# Reshaping a nanobody against an ANTAR domain protein

The surface this nanobody covers is a patch of helices and loops near the C-terminal end of an ANTAR domain-containing protein from Intrasporangiaceae. Hydrophobic side chains mingle there with acidic and basic ones.

Target sequence, possibly one domain of the protein: MVAKQPRIEDEAHEPDLDTLRERADEAEVRASASDERAGAQNARVDRLEERVDIHEELIAELQAEGSLSRKHAANLEQALRSARLIGSAVGIVMANRRVSEDVAFRTLGRASQNTNVKLRLVAEEVVRTGDVSPLPEL

Starting nanobody: EVQLVESGGGLVQAGGSLRLFCAASGFTISNYLTAWLRQAPGKRREWVALISVSGIIFYADSVKDRFTISRDNAKNTVSLQMNSLKPEDTAIYFCARYKRLRFDLWGQGTQVTVSS

Co-folded model of the target and the binder:
Amino acid sequence: MVAKQPRIEDEAHEPDLDTLRERADEAEVRASASDERAGAQNARVDRLEERVDIHEELIAELQAEGSLSRKHAANLEQALRSARLIGSAVGIVMANRRVSEDVAFRTLGRASQNTNVKLRLVAEEVVRTGDVSPLPEL
Amino acid sequence: EVQLVESGGGLVQAGGSLRLFCAASGFTISNYLTAWLRQAPGKRREWVALISVSGIIFYADSVKDRFTISRDNAKNTVSLQMNSLKPEDTAIYFCARYKRLRFDLWGQGTQVTVSS
């Protein structure tokens, strides 16, 4: 249940219908634009997730056939987990800054270089906080 | 007021061990990634070890298998156990907090000297 914000002013005054329609139209335009941007970013995230899922399936198939050692398989699984985390951070940057995937990735890379903190950990911090404001501008 | 204070440094012979402590005051240390860095005379500051909020740990290759970073939430500290010390480990050791994608808070450092 979403609590409505209380009106603190004169409730005896009712806005005319044209004013209410205009406010509703403006709100719908802003919501629609936001939804469109969110939808585009969700589609990019979904494509990244699908590519990661395909690679995980291939790794499992190779393991079942005995083509990979336990050590190599563990290394690949860790690399895929890191790629998923970095992909999530890229998606967050793309959505918040309205930039391309390449620009978002390079932004995270620069943040990593600025502090010599591995990209995975920069990505983890962005995913954990949802905050892109500390990231450099390109 | 927020601060980090390093302690536990000193003089030790090669092959010996030291344990460094980084005490946080004014904030909860486990809410941030904490790193140990060091600076030898005439050298650039280099990272040594770090521990993330989620507990992920990384070491520089030069100290891997000899140094161990750990965090004690009850004491609000991060520590660095340094074993099998070499003269090359001689440096001022600093702890630093990672916040908003930069190291925004540093201790004053503690000197570690490893003699032959």
């Amino acid at each position: 249940m979403v609590a409505k914000q209380p009106r603190i002013e004169d409730e005896a005054h009712e806005p005319d219908l044209d004013t209410l329609r205009e406010r509703a139209d403006e709100a719908e335009v802003r919501a629609s634009a936001s939804d469109e941007r969110a939808g585009a970013q969700n589609a990019r995230v979904d494509r990244l997730e699908e590519r990661v899922d395909i690679h995980e399936e291939l790794i499992a198939e190779l393991q079942a056939e005995g083509s990979l050692s336990r050590k190599h398989a563990a290394n690949l699984e860790q690399a895929l987990r890191s790629a998923r985390l970095i992909g999530s951070a890229v998606g967050i940057v793309m959505a918040n800054r309205r930039v391309s995937e390449d620009v978002a990735f390079r932004t995270l890379g620069r943040a990593s270089q600025n502090t010599n903190v591995k990209l995975r950990l920069v990505a983890e911090e962005v995913v954990r906080t949802g905050d892109v404001s500390p990231l450099p501008e390109l | 007021e927020v601060q980090l204070v390093e302690s536990g440094g000193g003089l030790v012979q090669a092959g010996g061990s030291l344990r460094l402590f980084c005490a946080a005051s004014g904030f909860t240390i486990s809410n941030y990634l904490t790193a140990w860095l060091r600076q030898a005379p005439g050298k650039r500051r280099e990272w040594v070890a770090l521990i993330s909020v989620s507990g992920i740990i990384f070491y520089a290759d030069s100290v891997k298998d000899r140094f161990t970073i750990s965090r004690d939430n009850a004491k609000n500290t991060v520590s660095l156990q340094m074993n099998s010390l070499k003269p090359e480990d001689t440096a001022i050791y600093f702890c630093a907090r990672y916040k908003r994608l930069r190291f925004d808070l540093w201790g004053q450092g503690t000197q570690v000297t490893v003699s032959s």

All structures and binding effects here are computed, and none was measured in an experiment. Numbering is sequential along each chain. Each step makes replacements in the nanobody and is compared with the incumbent, the best design so far.

## 1. What does phenylalanine 58 to glutamate do in CDR2?

Prediction: the modelled interaction gets much stronger, and this design becomes the incumbent.

Phe58 lay against the target's Lys118 and Leu121. Glu58 gives up the leucine but still touches the lysine and adds a salt bridge to it. Pairing that positive charge appears to be worth more than the ring's packing.

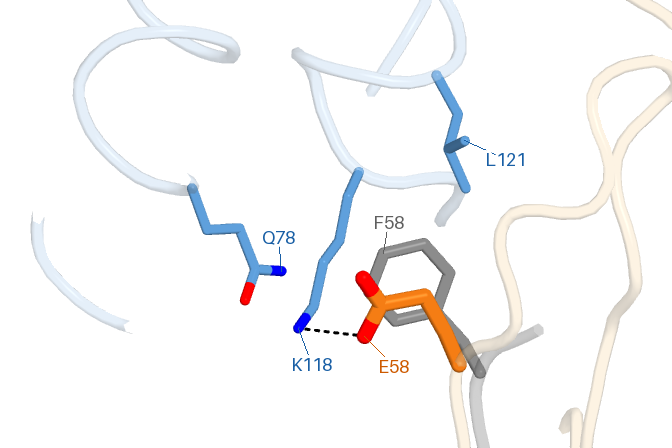
Phenylalanine 58 to glutamate near Gln78, Lys118 and Leu121, with the old side chain gray, the new one orange and target residues blue. Each close-up shows one of several predicted models, with close polar atoms joined by dashes; the text counts only contacts that most of the models share.

## 2. How about isoleucine 56 to valine, also in CDR2?

Prediction: binding is essentially unchanged, so Ile56 stays.

Both side chains rest on the target's Leu121, suggesting that isoleucine's extra carbon matters little.

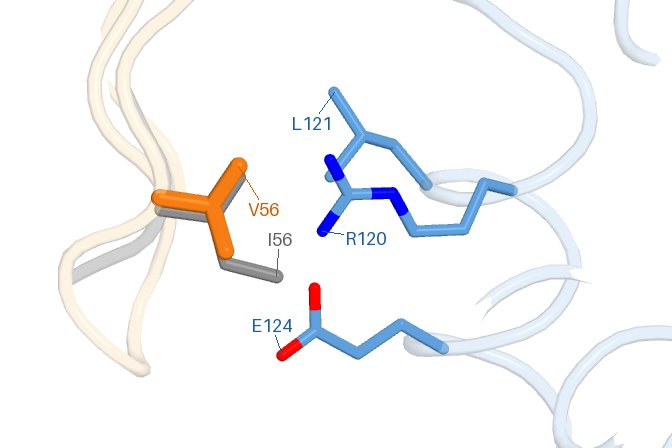
Isoleucine 56 to valine beside the target's Arg120, Leu121 and Glu124.

## 3. What follows from tyrosine 98 to arginine with arginine 100 to aspartate?

Prediction: this CDR3 pair scores far below the incumbent and is dropped.

Tyr98 covered the target's Thr115 and Val117, while Arg100 made a salt bridge to Asp131, hydrogen-bonded to Ser133 and touched Pro134. The variant has no reliable placement. Charge beside a valine and an acid facing an acid are both plausible causes.

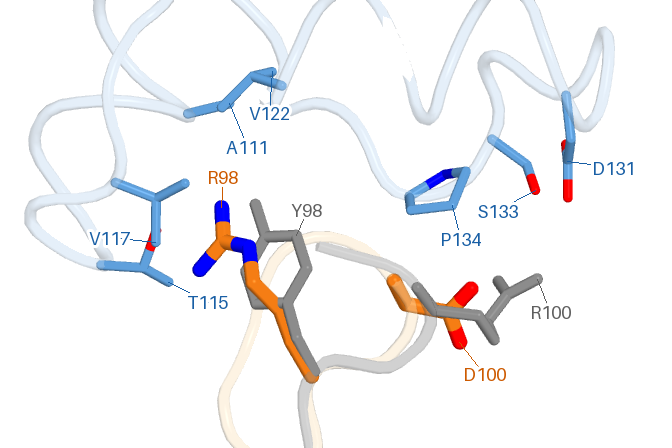
Tyrosine 98 to arginine and arginine 100 to aspartate, overlaid on the incumbent's pose near target Thr115, Val117 and Asp131.

## 4. What happens with leucine 33 to glutamine in CDR1?

Prediction: the modelled interaction gets much weaker, and Leu33 is kept.

Leucine packed against the target's Leu121. Glutamine still does, and adds a hydrogen bond to that residue's backbone. But the nanobody shifts: its Ile56 meets the target's Arg120, and its Glu58 loses the bridge to Lys118. The new bond seems poor compensation.

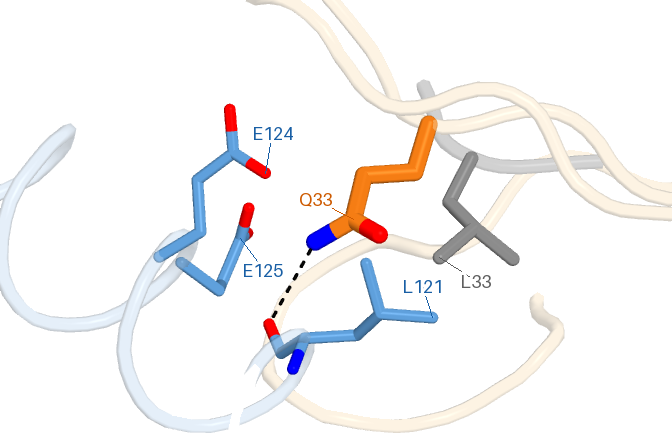
Leucine 33 to glutamine beside the target's Leu121, Glu124 and Glu125.

## 5. What does arginine 100 to aspartate do alone?

Prediction: binding is reduced, and the incumbent stands.

Asp100 still touches the target's Pro134, but the Ser133 hydrogen bond goes and the Asp131 salt bridge becomes a likely repulsion. The nanobody's Phe103 also leaves the target's Thr115. The drop is smaller than in step 3, suggesting that Arg98 added to the damage there.

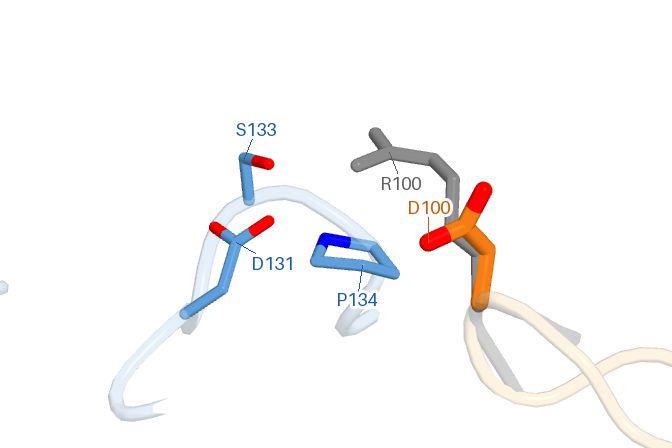
Arginine 100 to aspartate near the target's Asp131, Ser133 and Pro134.

## 6. And leucine 101 to threonine, in CDR3?

Prediction: the variant falls far below the incumbent and is set aside.

Leu101 nestled among the target's Val122, Glu125, Pro134 and Leu135. With threonine, no dependable pose emerges. A shorter, polar side chain probably cannot fill this largely hydrophobic hollow.

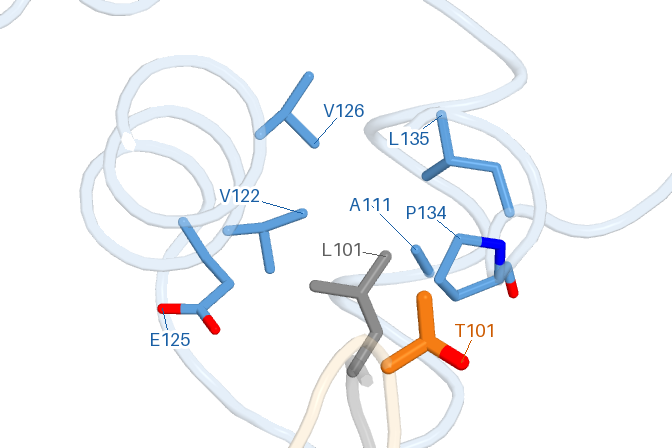
Leucine 101 to threonine, overlaid on the incumbent's pose among target Val122, Glu125, Pro134 and Leu135.

## 7. How do tyrosine 98 to tryptophan and leucine 101 to phenylalanine fare?

Prediction: binding is improved, and both replacements carry forward.

Trp98 keeps the target's Thr115 and Val117, reaches Val122 and Glu125, and adds a hydrogen bond to Thr115. Phe101 retains the leucine's partners and gains Val126. Larger aromatics seem to cover this surface more fully, though the credit cannot be divided between them.

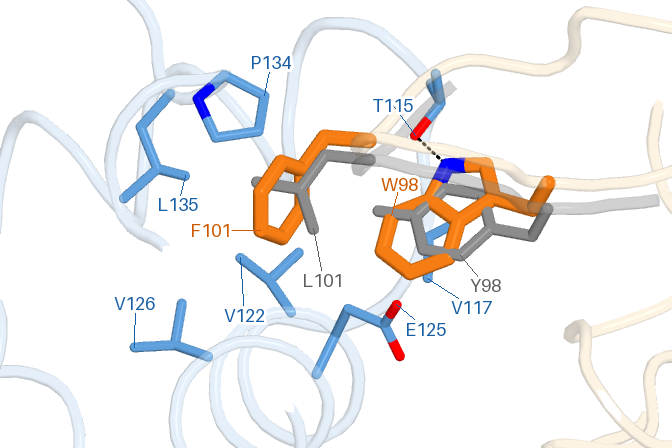
Tyrosine 98 to tryptophan and leucine 101 to phenylalanine with target Thr115, Val117, Val122, Glu125 and Val126.

## 8. What comes of phenylalanine 103 to serine in CDR3?

Prediction: binding is sharply reduced, so serine is not adopted.

The ring lay on the target's Thr115 and Val117. Without it the nanobody cannot be placed with confidence, perhaps because serine is too small to cover them.

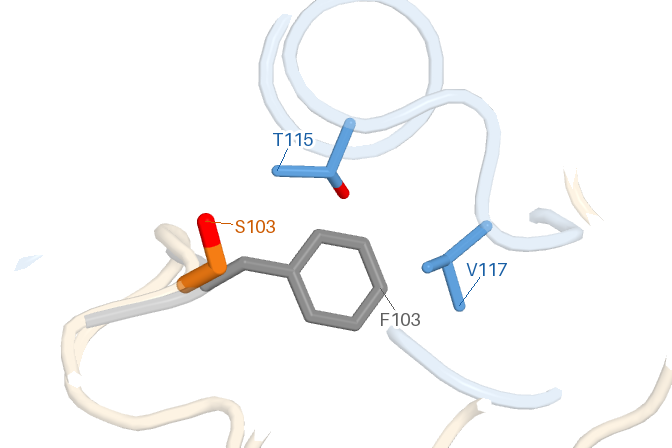
Phenylalanine 103 to serine, overlaid on the incumbent's pose beside target Thr115 and Val117.

## 9. What about serine 54 to asparagine with glutamate 58 to threonine?

Prediction: the incumbent stays, as this CDR2 pair scores far below it.

Ser54 hydrogen-bonded to the target's Glu124, and Glu58 paired with Lys118. The variant's pose is uncertain. Neutral threonine cannot form that salt bridge, a likely cost, but asparagine may contribute too.

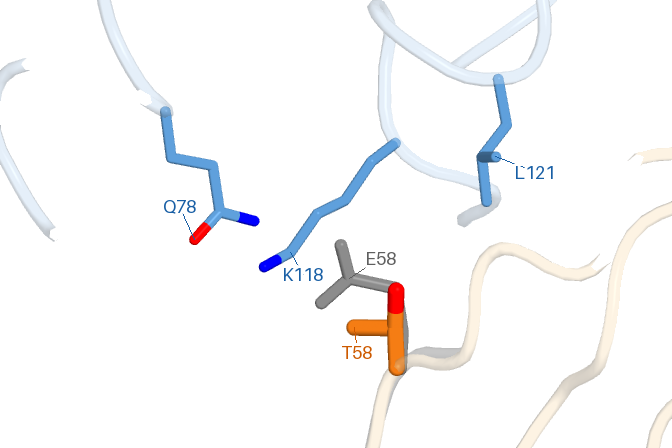
Glutamate 58 to threonine, overlaid on the incumbent's pose near target Gln78, Lys118 and Leu121.

## 10. How do isoleucine 56 to leucine, arginine 100 to threonine and arginine 102 to lysine combine?

Prediction: the modelled interaction gets far weaker, and none is kept.

Leu56 holds the target's Leu121 and adds Glu124. Lys102, in CDR3, only grazes the target's Thr115, as arginine did. Thr100 keeps Pro134 but loses the Asp131 salt bridge, the likeliest cause, although this step cannot isolate it.

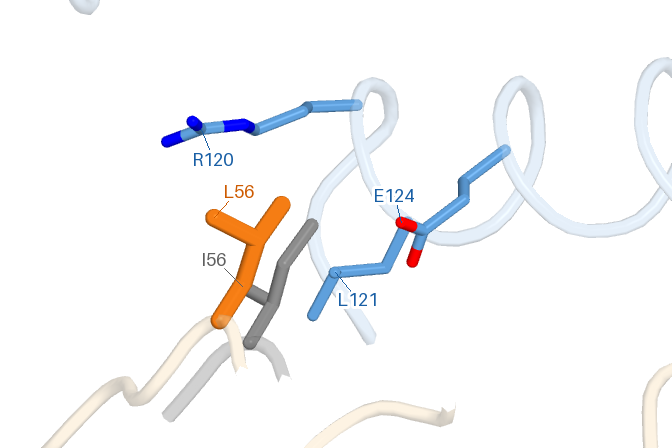
Isoleucine 56 to leucine beside the target's Arg120, Leu121 and Glu124.

## 11. What is the effect of arginine 100 to tyrosine?

Prediction: this design scores well below the incumbent, a large loss, and Arg100 remains.

Tyrosine touches the target's Pro134 but offers Asp131 no positive charge. Aspartate and threonine also kept the proline contact, so the salt bridge looks like arginine's main contribution.

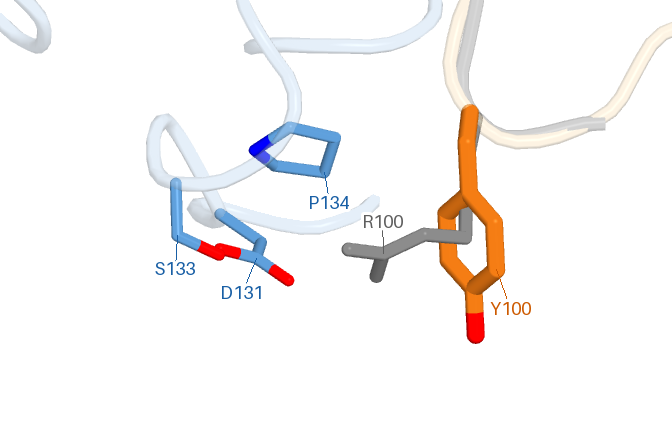
Arginine 100 to tyrosine near the target's Asp131, Ser133 and Pro134.

## 12. What happens with asparagine 31 to arginine, serine 52 to threonine and arginine 102 to alanine?

Prediction: binding is greatly reduced, and all three are discarded.

Position 31 in CDR1 only brushes the target's Arg128, and position 102 its Thr115, before and after. In CDR2, Thr52 trades serine's hydrogen bond with the target's Glu124 for contact with Leu121, which the nanobody's Leu33 loses. Crowding there is possible, but no single replacement can be blamed.

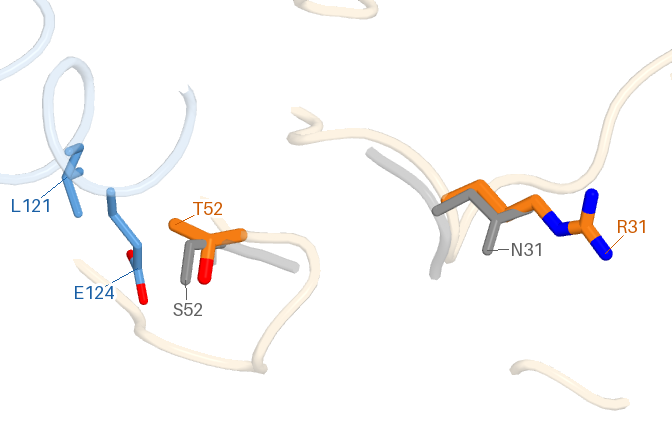
Serine 52 to threonine and asparagine 31 to arginine, with target Leu121 and Glu124.

## 13. What do isoleucine 56 to aspartate, tryptophan 98 to arginine and phenylalanine 101 to leucine do together?

Prediction: the modelled interaction weakens greatly, leaving the incumbent in place.

No convincing pose is found. Ile56 lay on the target's Leu121, and the two rings covered a surface including Val117, Val122 and Leu135. Leu101 was tolerated earlier, so suspicion falls on the two charges introduced at hydrophobic contacts.

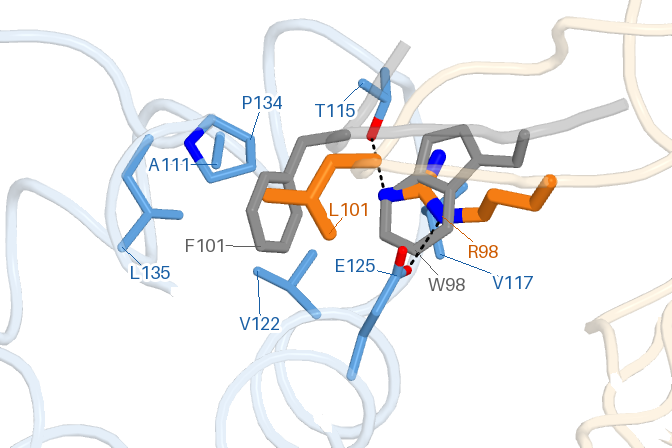
Tryptophan 98 to arginine and phenylalanine 101 to leucine, overlaid on the incumbent's pose near target Val117, Val122 and Leu135.

## 14. How about serine 30 to glycine, lysine 99 to arginine and phenylalanine 103 to tyrosine?

Prediction: the trio scores above the incumbent and takes its place.

Positions 30 (CDR1) and 99 (CDR3) make no consistent target contact either way. Tyr103 loses the target's Val117 but stays on Thr115 and hydrogen-bonds to its backbone. Meanwhile the nanobody's Ser52 loses its bond to Glu124, and its Val53 leaves Arg128. The new hydrogen bond may help, but the contacts do not fully explain the gain.

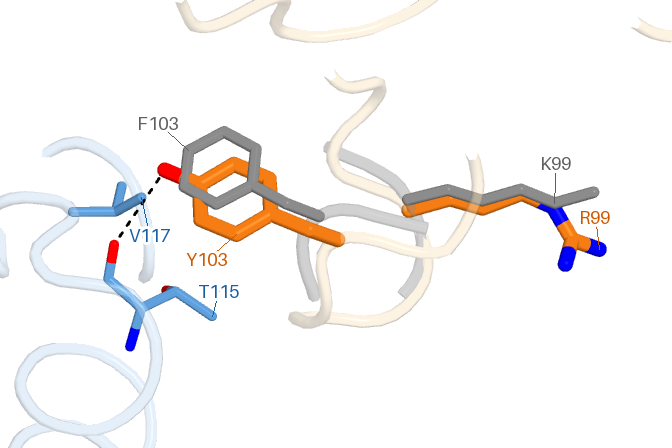
Phenylalanine 103 to tyrosine and lysine 99 to arginine, with target Thr115 and Val117.

## 15. What does serine 52 to phenylalanine do?

Prediction: the modelled interaction gets much weaker, so Ser52 stays.

Serine only skimmed the target's Leu121 and Glu124, whereas phenylalanine presses against both and Glu125. More contact does not help, possibly because a bulky, nonpolar ring crowds two acids.

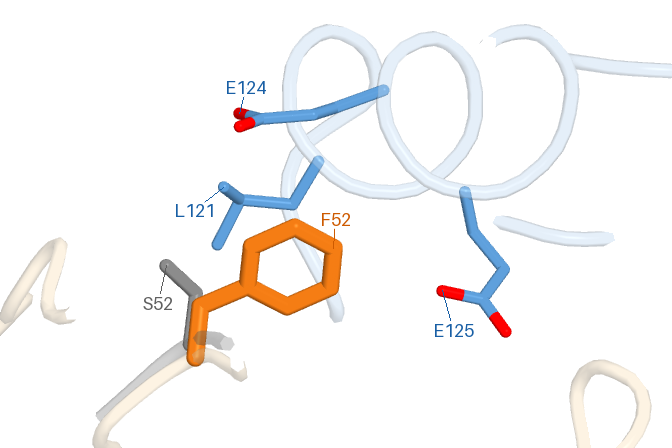
Serine 52 to phenylalanine beside the target's Leu121, Glu124 and Glu125.

## What does this target want from a binder?

The best design comes from step 14 and carries Gly30, Glu58, Trp98, Arg99, Phe101 and Tyr103. It scores far above the start, with a confidently predicted interface.

Its sequence: EVQLVESGGGLVQAGGSLRLFCAASGFTIGNYLTAWLRQAPGKRREWVALISVSGIIEYADSVKDRFTISRDNAKNTVSLQMNSLKPEDTAIYFCARWRRFRYDLWGQGTQVTVSS

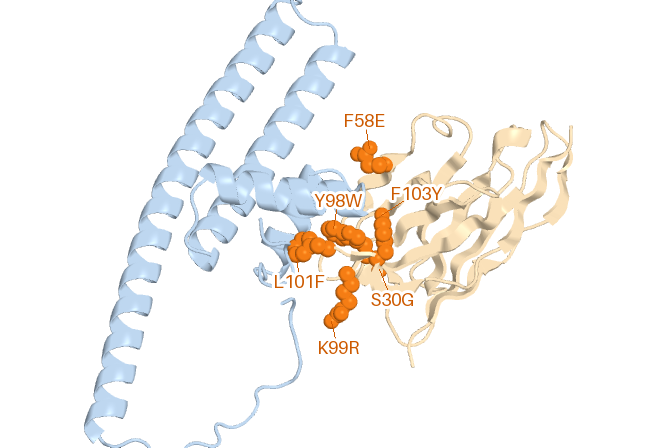
The final complex, with the target pale blue, the nanobody pale orange and side chains that differ from the start as orange spheres.

The predictions favor an aromatic CDR3: Trp98 over the target's Thr115, Val117 and Val122, Phe101 among Val122, Val126, Pro134 and Leu135, and Tyr103 against Thr115. They also favor two charge pairs, the nanobody's Glu58 with the target's Lys118 and its Arg100 with Asp131.

The target's Leu121 suits aliphatic partners, namely Leu50 and isoleucine or valine at 56. The nanobody's Ser54 hydrogen-bonds to the target's Glu124 and its framework Trp47 touches Asn116, though neither is tested alone.

The models argue against breaking either salt bridge, small polar residues at nanobody positions 101 and 103, glutamine at 33, bulk at 52 and, less certainly, charge at 56 or 98.